The binder covers a patch of helices and adjoining loops on the UPF0235 protein CFH03_01348, from unclassified Alphaproteobacteria. The target sequence used here may be one domain of that protein, and the binder is a 69-residue minibinder with two helices.

Target: MADSSPFSKAPGGTFLNLRLTPKASENRIGPVVTDADGEAVLKVAVTAPPEDGKANKAMIKLLAQSWRLPKIALSVKKGATGQRKTLLIDAPVAELLKRVDKNS

Starting binder: NRAAALLRELREVQRRFARLQRALYRRMRRALEQNGGDELLEAVMEFVSALFNRGDDRFDREEERILRQ

All structures and changes in binding described here come from calculation, not measurement. Every substitution is in the binder, and each design is built on and compared with the best design so far. Substitutions carry forward only when they improve on it. The starting binder has no reliably predicted placement on the target, so its contacts are unknown.

## Design 1: G37K

What happens when G37, in the loop between the binder's helices, becomes lysine?

Predicted binding is essentially unchanged. The binder still has no dependable placement, so a long, positive side chain here offers no evident benefit.

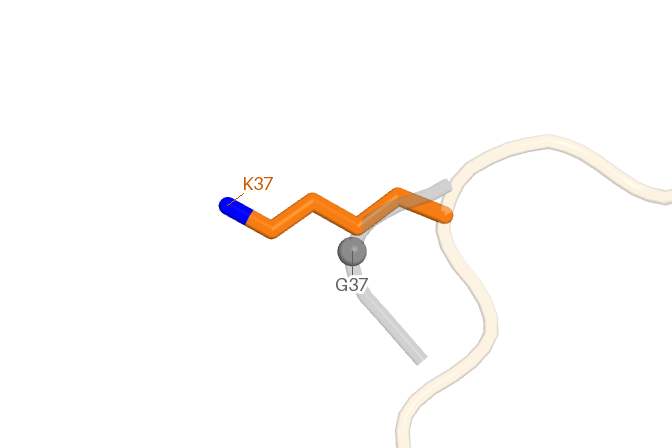
G37K has no target residue close enough to draw; in the close-ups, old side chains are gray, new ones orange and target residues blue. These views use one predicted model apiece and draw its polar contacts as dashes; some don't hold up in repeat predictions, and the text doesn't count them.

## Design 2: R26Y and E46F

How does the binder respond to aromatic rings in place of two charges, R26Y in helix 1 and E46F in helix 2?

The calculation shows no real preference. Placement remains uncertain, and the pair could be individually neutral or could offset each other.

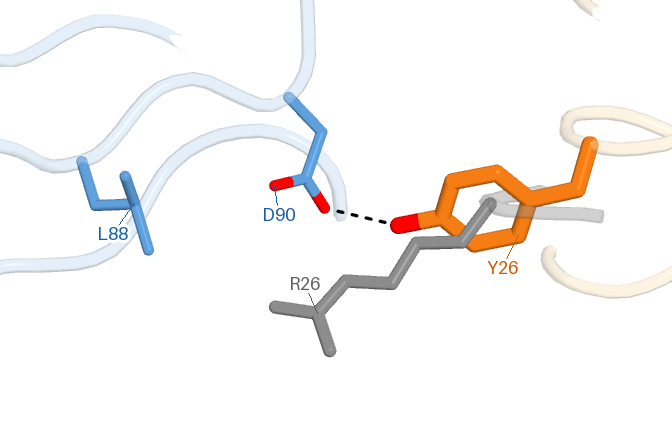
R26Y is shown with target L88 and D90.

## Design 3: D57S

What follows from D57S, which swaps an acid in helix 2 for a small, neutral serine?

This substitution is predicted to diminish binding. The negative charge may be useful, although no trustworthy contacts are available to explain why.

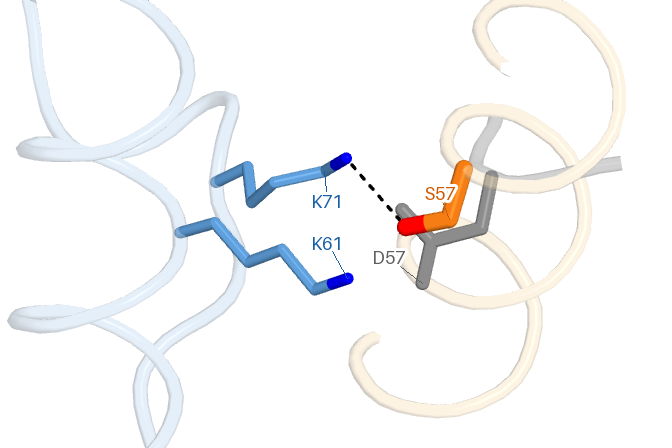
D57S is shown with target K61 and K71.

## Design 4: Q21D

What does Q21D do by placing a shorter, negative side chain in helix 1?

The design is a poorer predicted binder, again with no settled position. Aspartate forms helices less readily than glutamine, which might contribute.

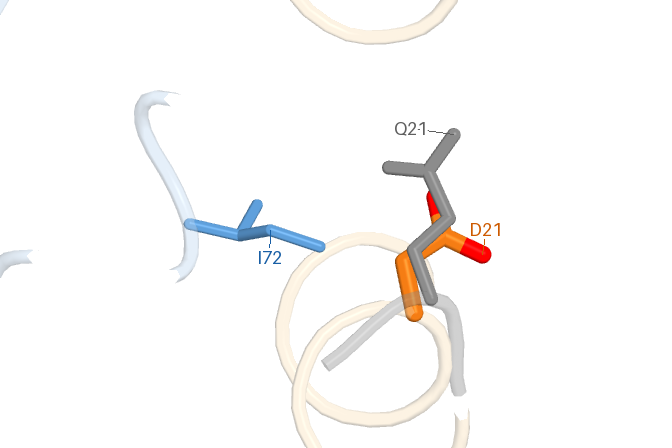
Q21D is shown with target I72.

## Design 5: Y25H and R29M

What if helix 1 takes a smaller ring through Y25H and sheds a charge through R29M?

Predicted affinity decreases. With the binding arrangement still unresolved, neither substitution can be singled out as the cause.

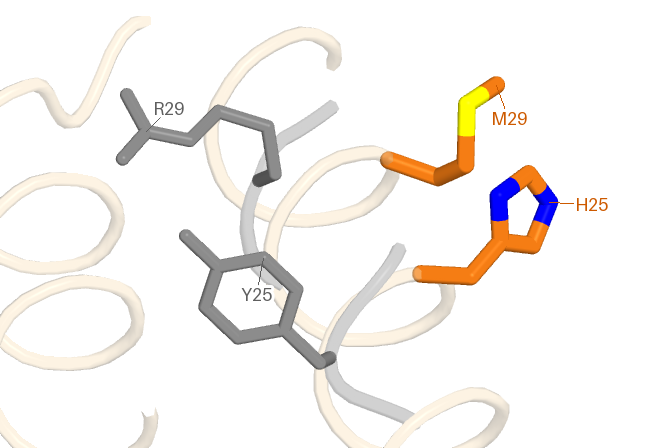
Y25H and R29M are shown with the old binder laid onto the new pose and no target residue near enough to draw.

## Design 6: E46H and N53K

How do E46H and N53K, which together make helix 2 more positive, affect the design?

The pair is computed to be unfavorable. The shift in charge could be responsible, but there is no reliable model of the complex to check that against.

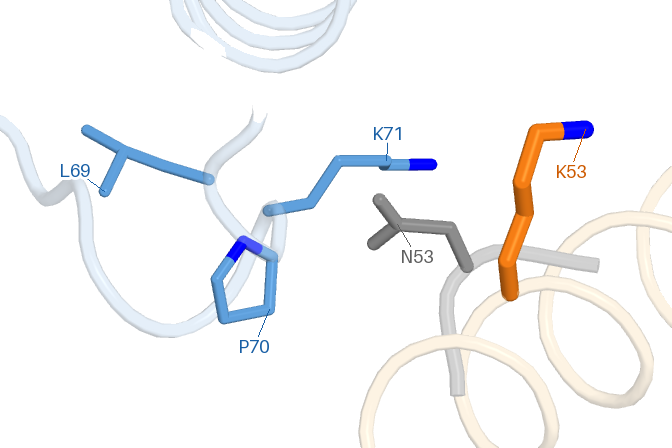
N53K is shown with target L69, P70 and K71.

## Design 7: R29T and F52V

What comes of two smaller, branched side chains, R29T in helix 1 and F52V in helix 2?

The calculation disfavors them, and the binder's location stays in doubt. Both new residues branch next to the backbone, which tends to suit helices poorly.

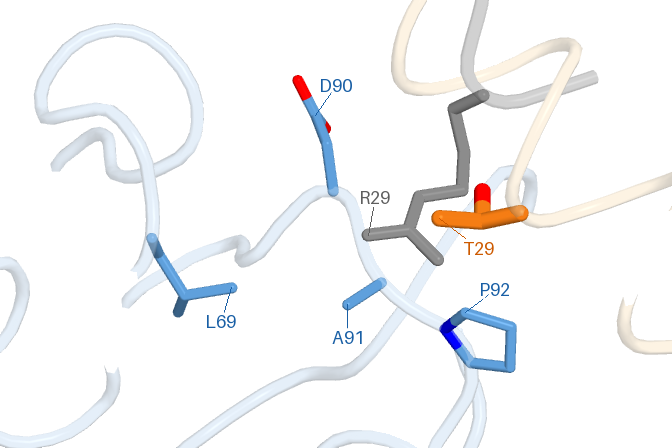
R29T is shown with target L69, D90, A91 and P92.

## Design 8: E42L

What happens when E42L exchanges an acid early in helix 2 for a hydrophobic leucine?

Predicted affinity increases greatly, and this becomes the best design so far. The binder now has a credible placement on the target, yet L42 itself only grazes target R99. So slight a contact does not explain the gain. Leucine may instead steady the helices, or removing a charge may help neighboring residues settle against the target.

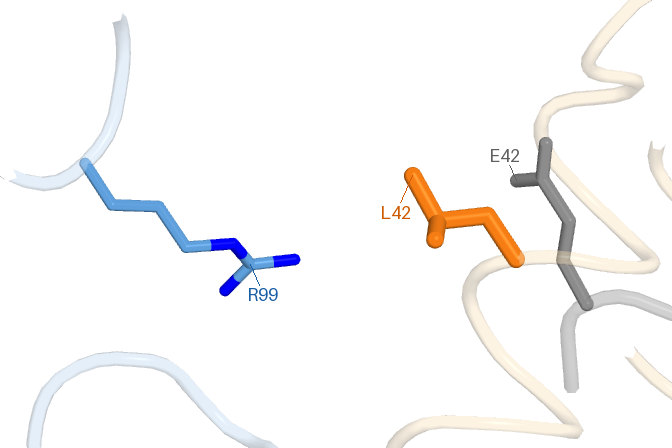
E42L is shown with target R99.

## Design 9: L32Y

With E42L in place, what does L32Y do at a helix 1 position that has no consistent target contact?

It is predicted to diminish binding. Y32 brushes target E95 but forms no substantial interaction. Leucine may simply fit the binder's own structure better.

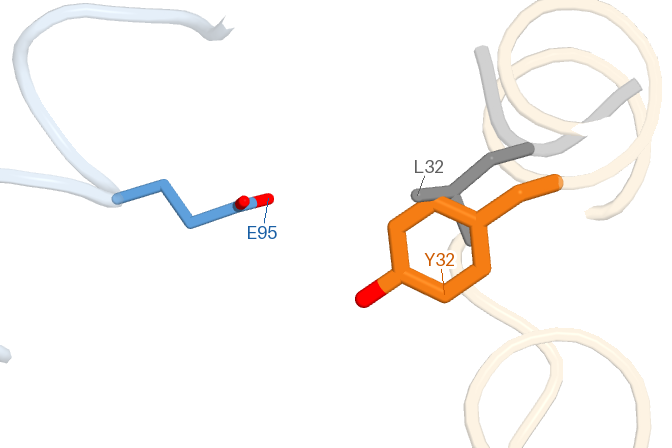
L32Y is shown with target E95.

## Design 10: R22K

Binder R22 rests against target I72. What is the effect of R22K, which keeps the positive charge?

The result is a poorer predicted binder. K22 still meets I72, and binder D57 now packs against target K61, but binder Q21 loses its packing with I72 and binder F52 with target P70. Arginine's broad, flat tip may seat the helices in a way that lysine cannot.

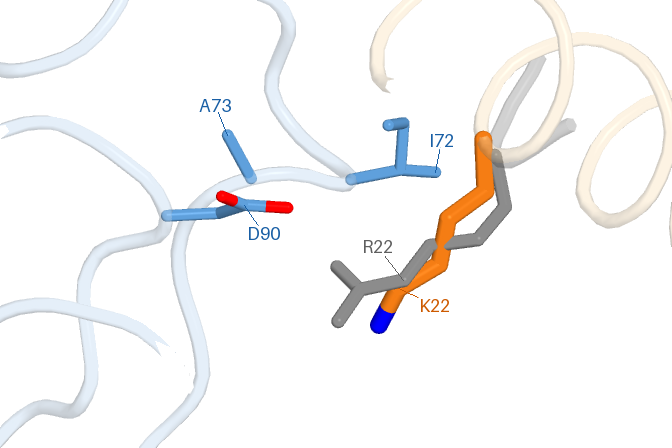
R22K is shown with target I72, A73 and D90.

## Design 11: Q21L and R29E

Binder Q21 lies against target I72, while R29 contacts target A91 and forms a salt bridge with target E95. How do Q21L and R29E fare together?

They are strongly disfavored by the calculation, and the binder no longer has a reliable placement. Glutamate at 29 would face the like charge of E95, a plausible cause, though Q21L may share responsibility.

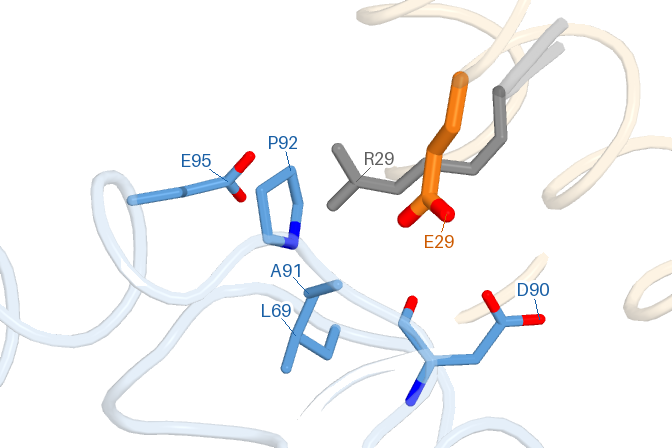
R29E is shown with target L69, D90, A91, P92 and E95, with the variant laid onto the earlier design's pose.

## Design 12: L6Q and D56S

Binder L6 has no regular contact with the target, and D56 only skims target K71. What do L6Q and D56S bring?

Together they are predicted to boost binding, and both join E42L in the best design so far. S56 forms a hydrogen bond with K71, while Q6 remains out of contact. Binder E63 gains a salt bridge to target K57, and binder D57 loses one to target K61.

A small hydroxyl group may meet K71 at a better angle than aspartate does, while relieving the crowding of acids on helix 2. Neither substitution is tested alone, so the gain belongs to the pair.

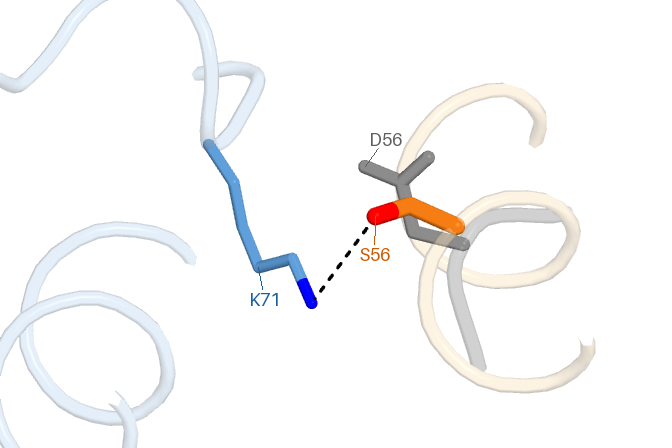
D56S is shown with target K71.

## Design 13: V48T and R68A

Neither V48 nor R68 in the binder's helix 2 keeps a contact with the target. What is the result of V48T with R68A?

Predicted affinity decreases. Neither new residue engages the target, although binder R22 gains a hydrogen bond to the backbone of target I72 and binder D57 regains its salt bridge with target K61. These added contacts do not explain a loss, so the cost may lie within the binder.

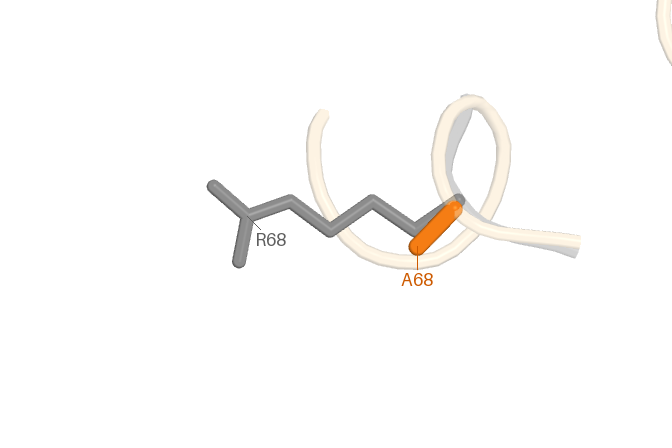
R68A is shown with no target residue close enough to draw.

## Design 14: Y25T

Binder Y25 packs against target P70, I72, A73 and D90, and hydrogen-bonds to the backbone of D90. What happens with Y25T, which retains a hydroxyl group?

This is a far poorer predicted binder, and its position on the target becomes uncertain. Threonine is probably too short to cover the nonpolar patch or reach the backbone, two jobs that tyrosine does at once.

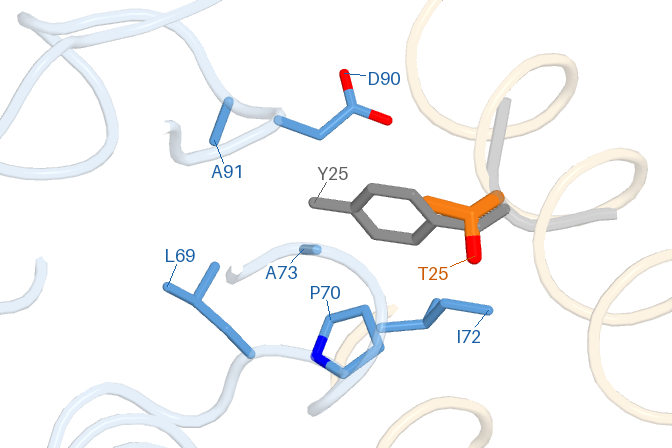
Y25T is shown with target L69, P70, I72, A73, D90 and A91.

## Design 15: L32Y and R68A

How does L32Y combine with R68A, when neither original binder residue touches the target consistently?

The combination is computed to be unfavorable. Neither replacement makes a lasting contact, and binder S56 loses its hydrogen bond to target K71. The effect looks indirect, and it agrees with the earlier result for L32Y alone.

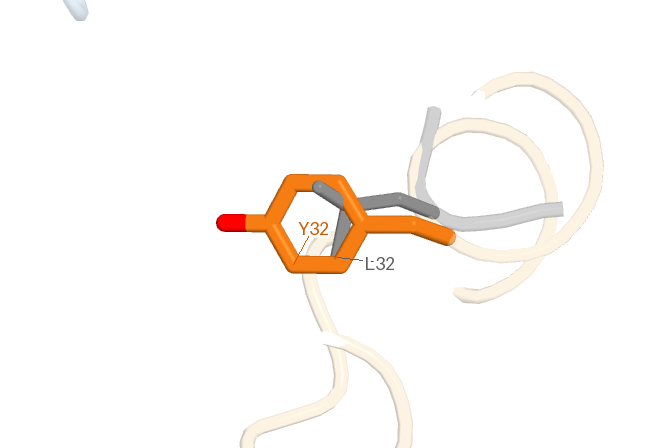
L32Y is shown with no target residue near enough to draw.

## Design 16: L20V and R22K

Binder L20 has no stable target contact, while R22 leans on target I72. What do L20V and R22K do together?

Predicted affinity decreases sharply, although K22 still meets I72 and V20 stays out of contact. R22K alone costs less in Design 10, suggesting that valine adds a penalty, perhaps by weakening helix 1. That comparison is tentative because the parent designs differ.

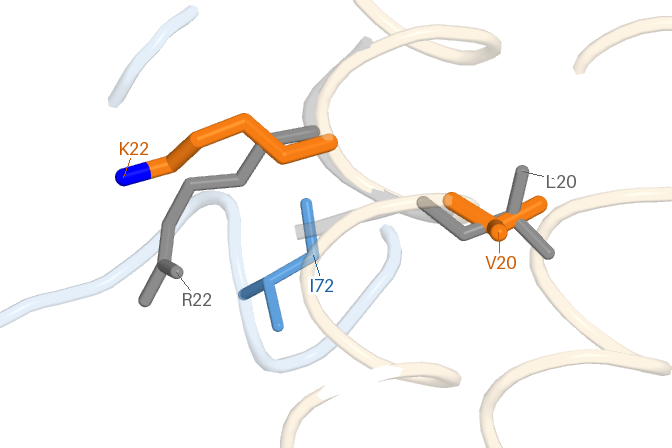
L20V and R22K are shown with target I72.

## Design 17: A3Q and E39G

A3 and E39 lie near the starts of the binder's two helices, neither with a persistent target contact. What changes with A3Q and E39G?

Predicted binding stays about level, so the pair is not kept. Neither new residue engages the target, and helix ends often tolerate such changes.

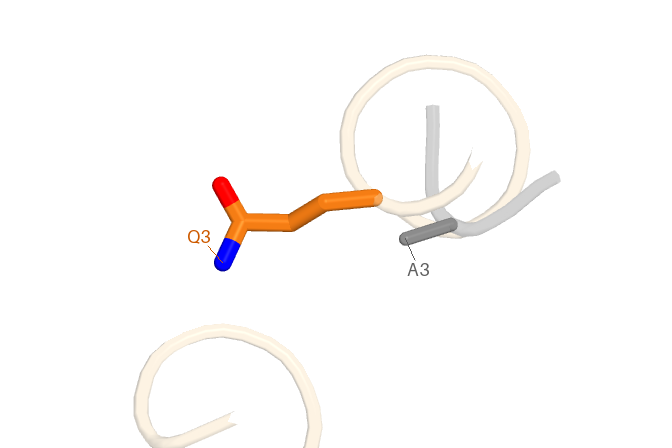
A3Q is shown with no target residue close enough to draw.

## Design 18: R61A and R68A

Binder R61 and R68, late in helix 2, make no sustained contact with the target. What follows from R61A and R68A?

The calculation disfavors the pair. The alanines make no contacts either, and the hydrogen bond from binder S56 to target K71 disappears. The arginines may support this acid-rich helix by balancing its charge. All three designs containing R68A lose ground, but none isolates it.

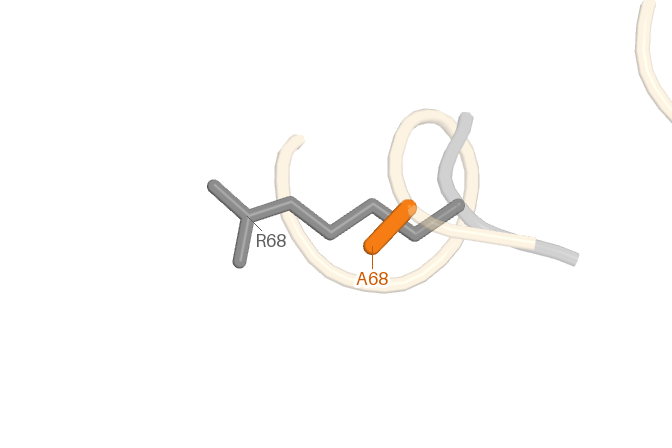
R68A appears with no target residue within drawing range.

## Design 19: R22K and L32Y

What happens when R22K, at the contact with target I72, is joined by L32Y, at a position with no regular target partner?

The pair is predicted to diminish binding, as each substitution does alone. K22 stays against I72 and Y32 lightly touches target E95, but binder S56 loses its hydrogen bond to target K71. A small shift in how the helices sit could account for that distant loss.

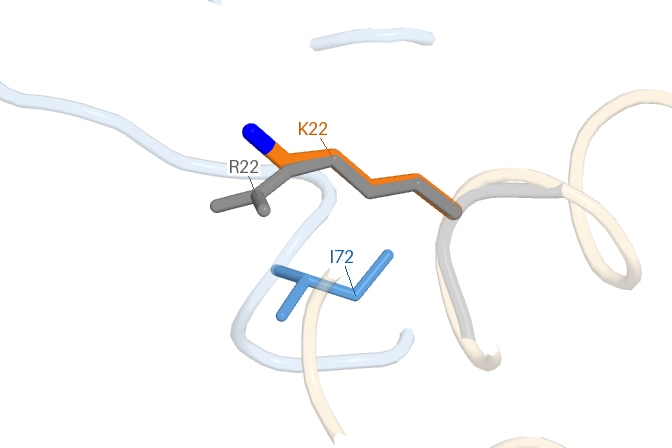
R22K is shown with target I72.

## What this target wants

The best overall is Design 12, carrying L6Q, E42L and D56S. It is a far better predicted binder than the starting sequence, and its interface is modelled with confidence.

Final binder: NRAAAQLRELREVQRRFARLQRALYRRMRRALEQNGGDELLLAVMEFVSALFNRGSDRFDREEERILRQ

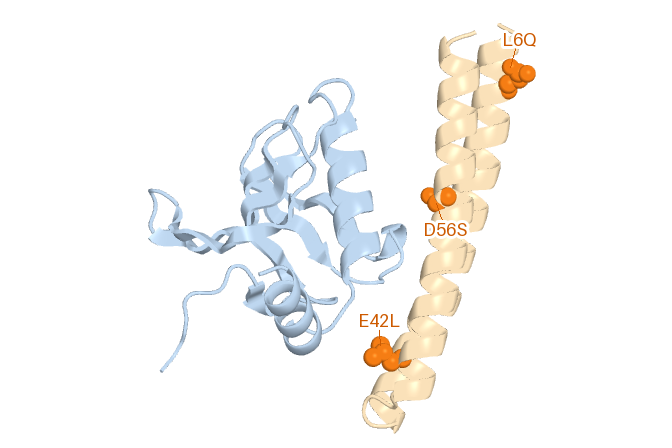
The whole final complex shows the target in pale blue, the binder in pale orange and the side chains that differ from the start as orange spheres.

On helix 1, the predictions favor tyrosine at 25, covering target P70, I72 and A73 and bonding to the backbone of target D90. Binder Q21 and R22 flank target I72, with arginine preferred to lysine at 22. Binder R29 supplies a long, positive side chain that lies against target A91 and pairs with target E95.

On helix 2, the modelled interface uses polar and acidic side chains. Binder S49 fits against target L69 and P70, and binder N53 hydrogen-bonds to the backbone of target L69 and K71. Target K71 also receives a hydrogen bond from binder S56 and salt bridges from binder D57 and D60. Binder E46 packs against target R68 and pairs with target R99, while binder E63 pairs with target K57. Several of these roles rest on the structure alone, without a substitution that isolates them.

The predictions also favor leucine over glutamate at binder position 42, despite its minimal contact. They argue against shrinking Y25, introducing aspartate at 21, removing the acid at 57 or placing tyrosine at 32. On the weaker evidence of paired substitutions, they also discourage reversing the charge at 29 and trimming binder L20 or R68, which may support the interface without touching the target.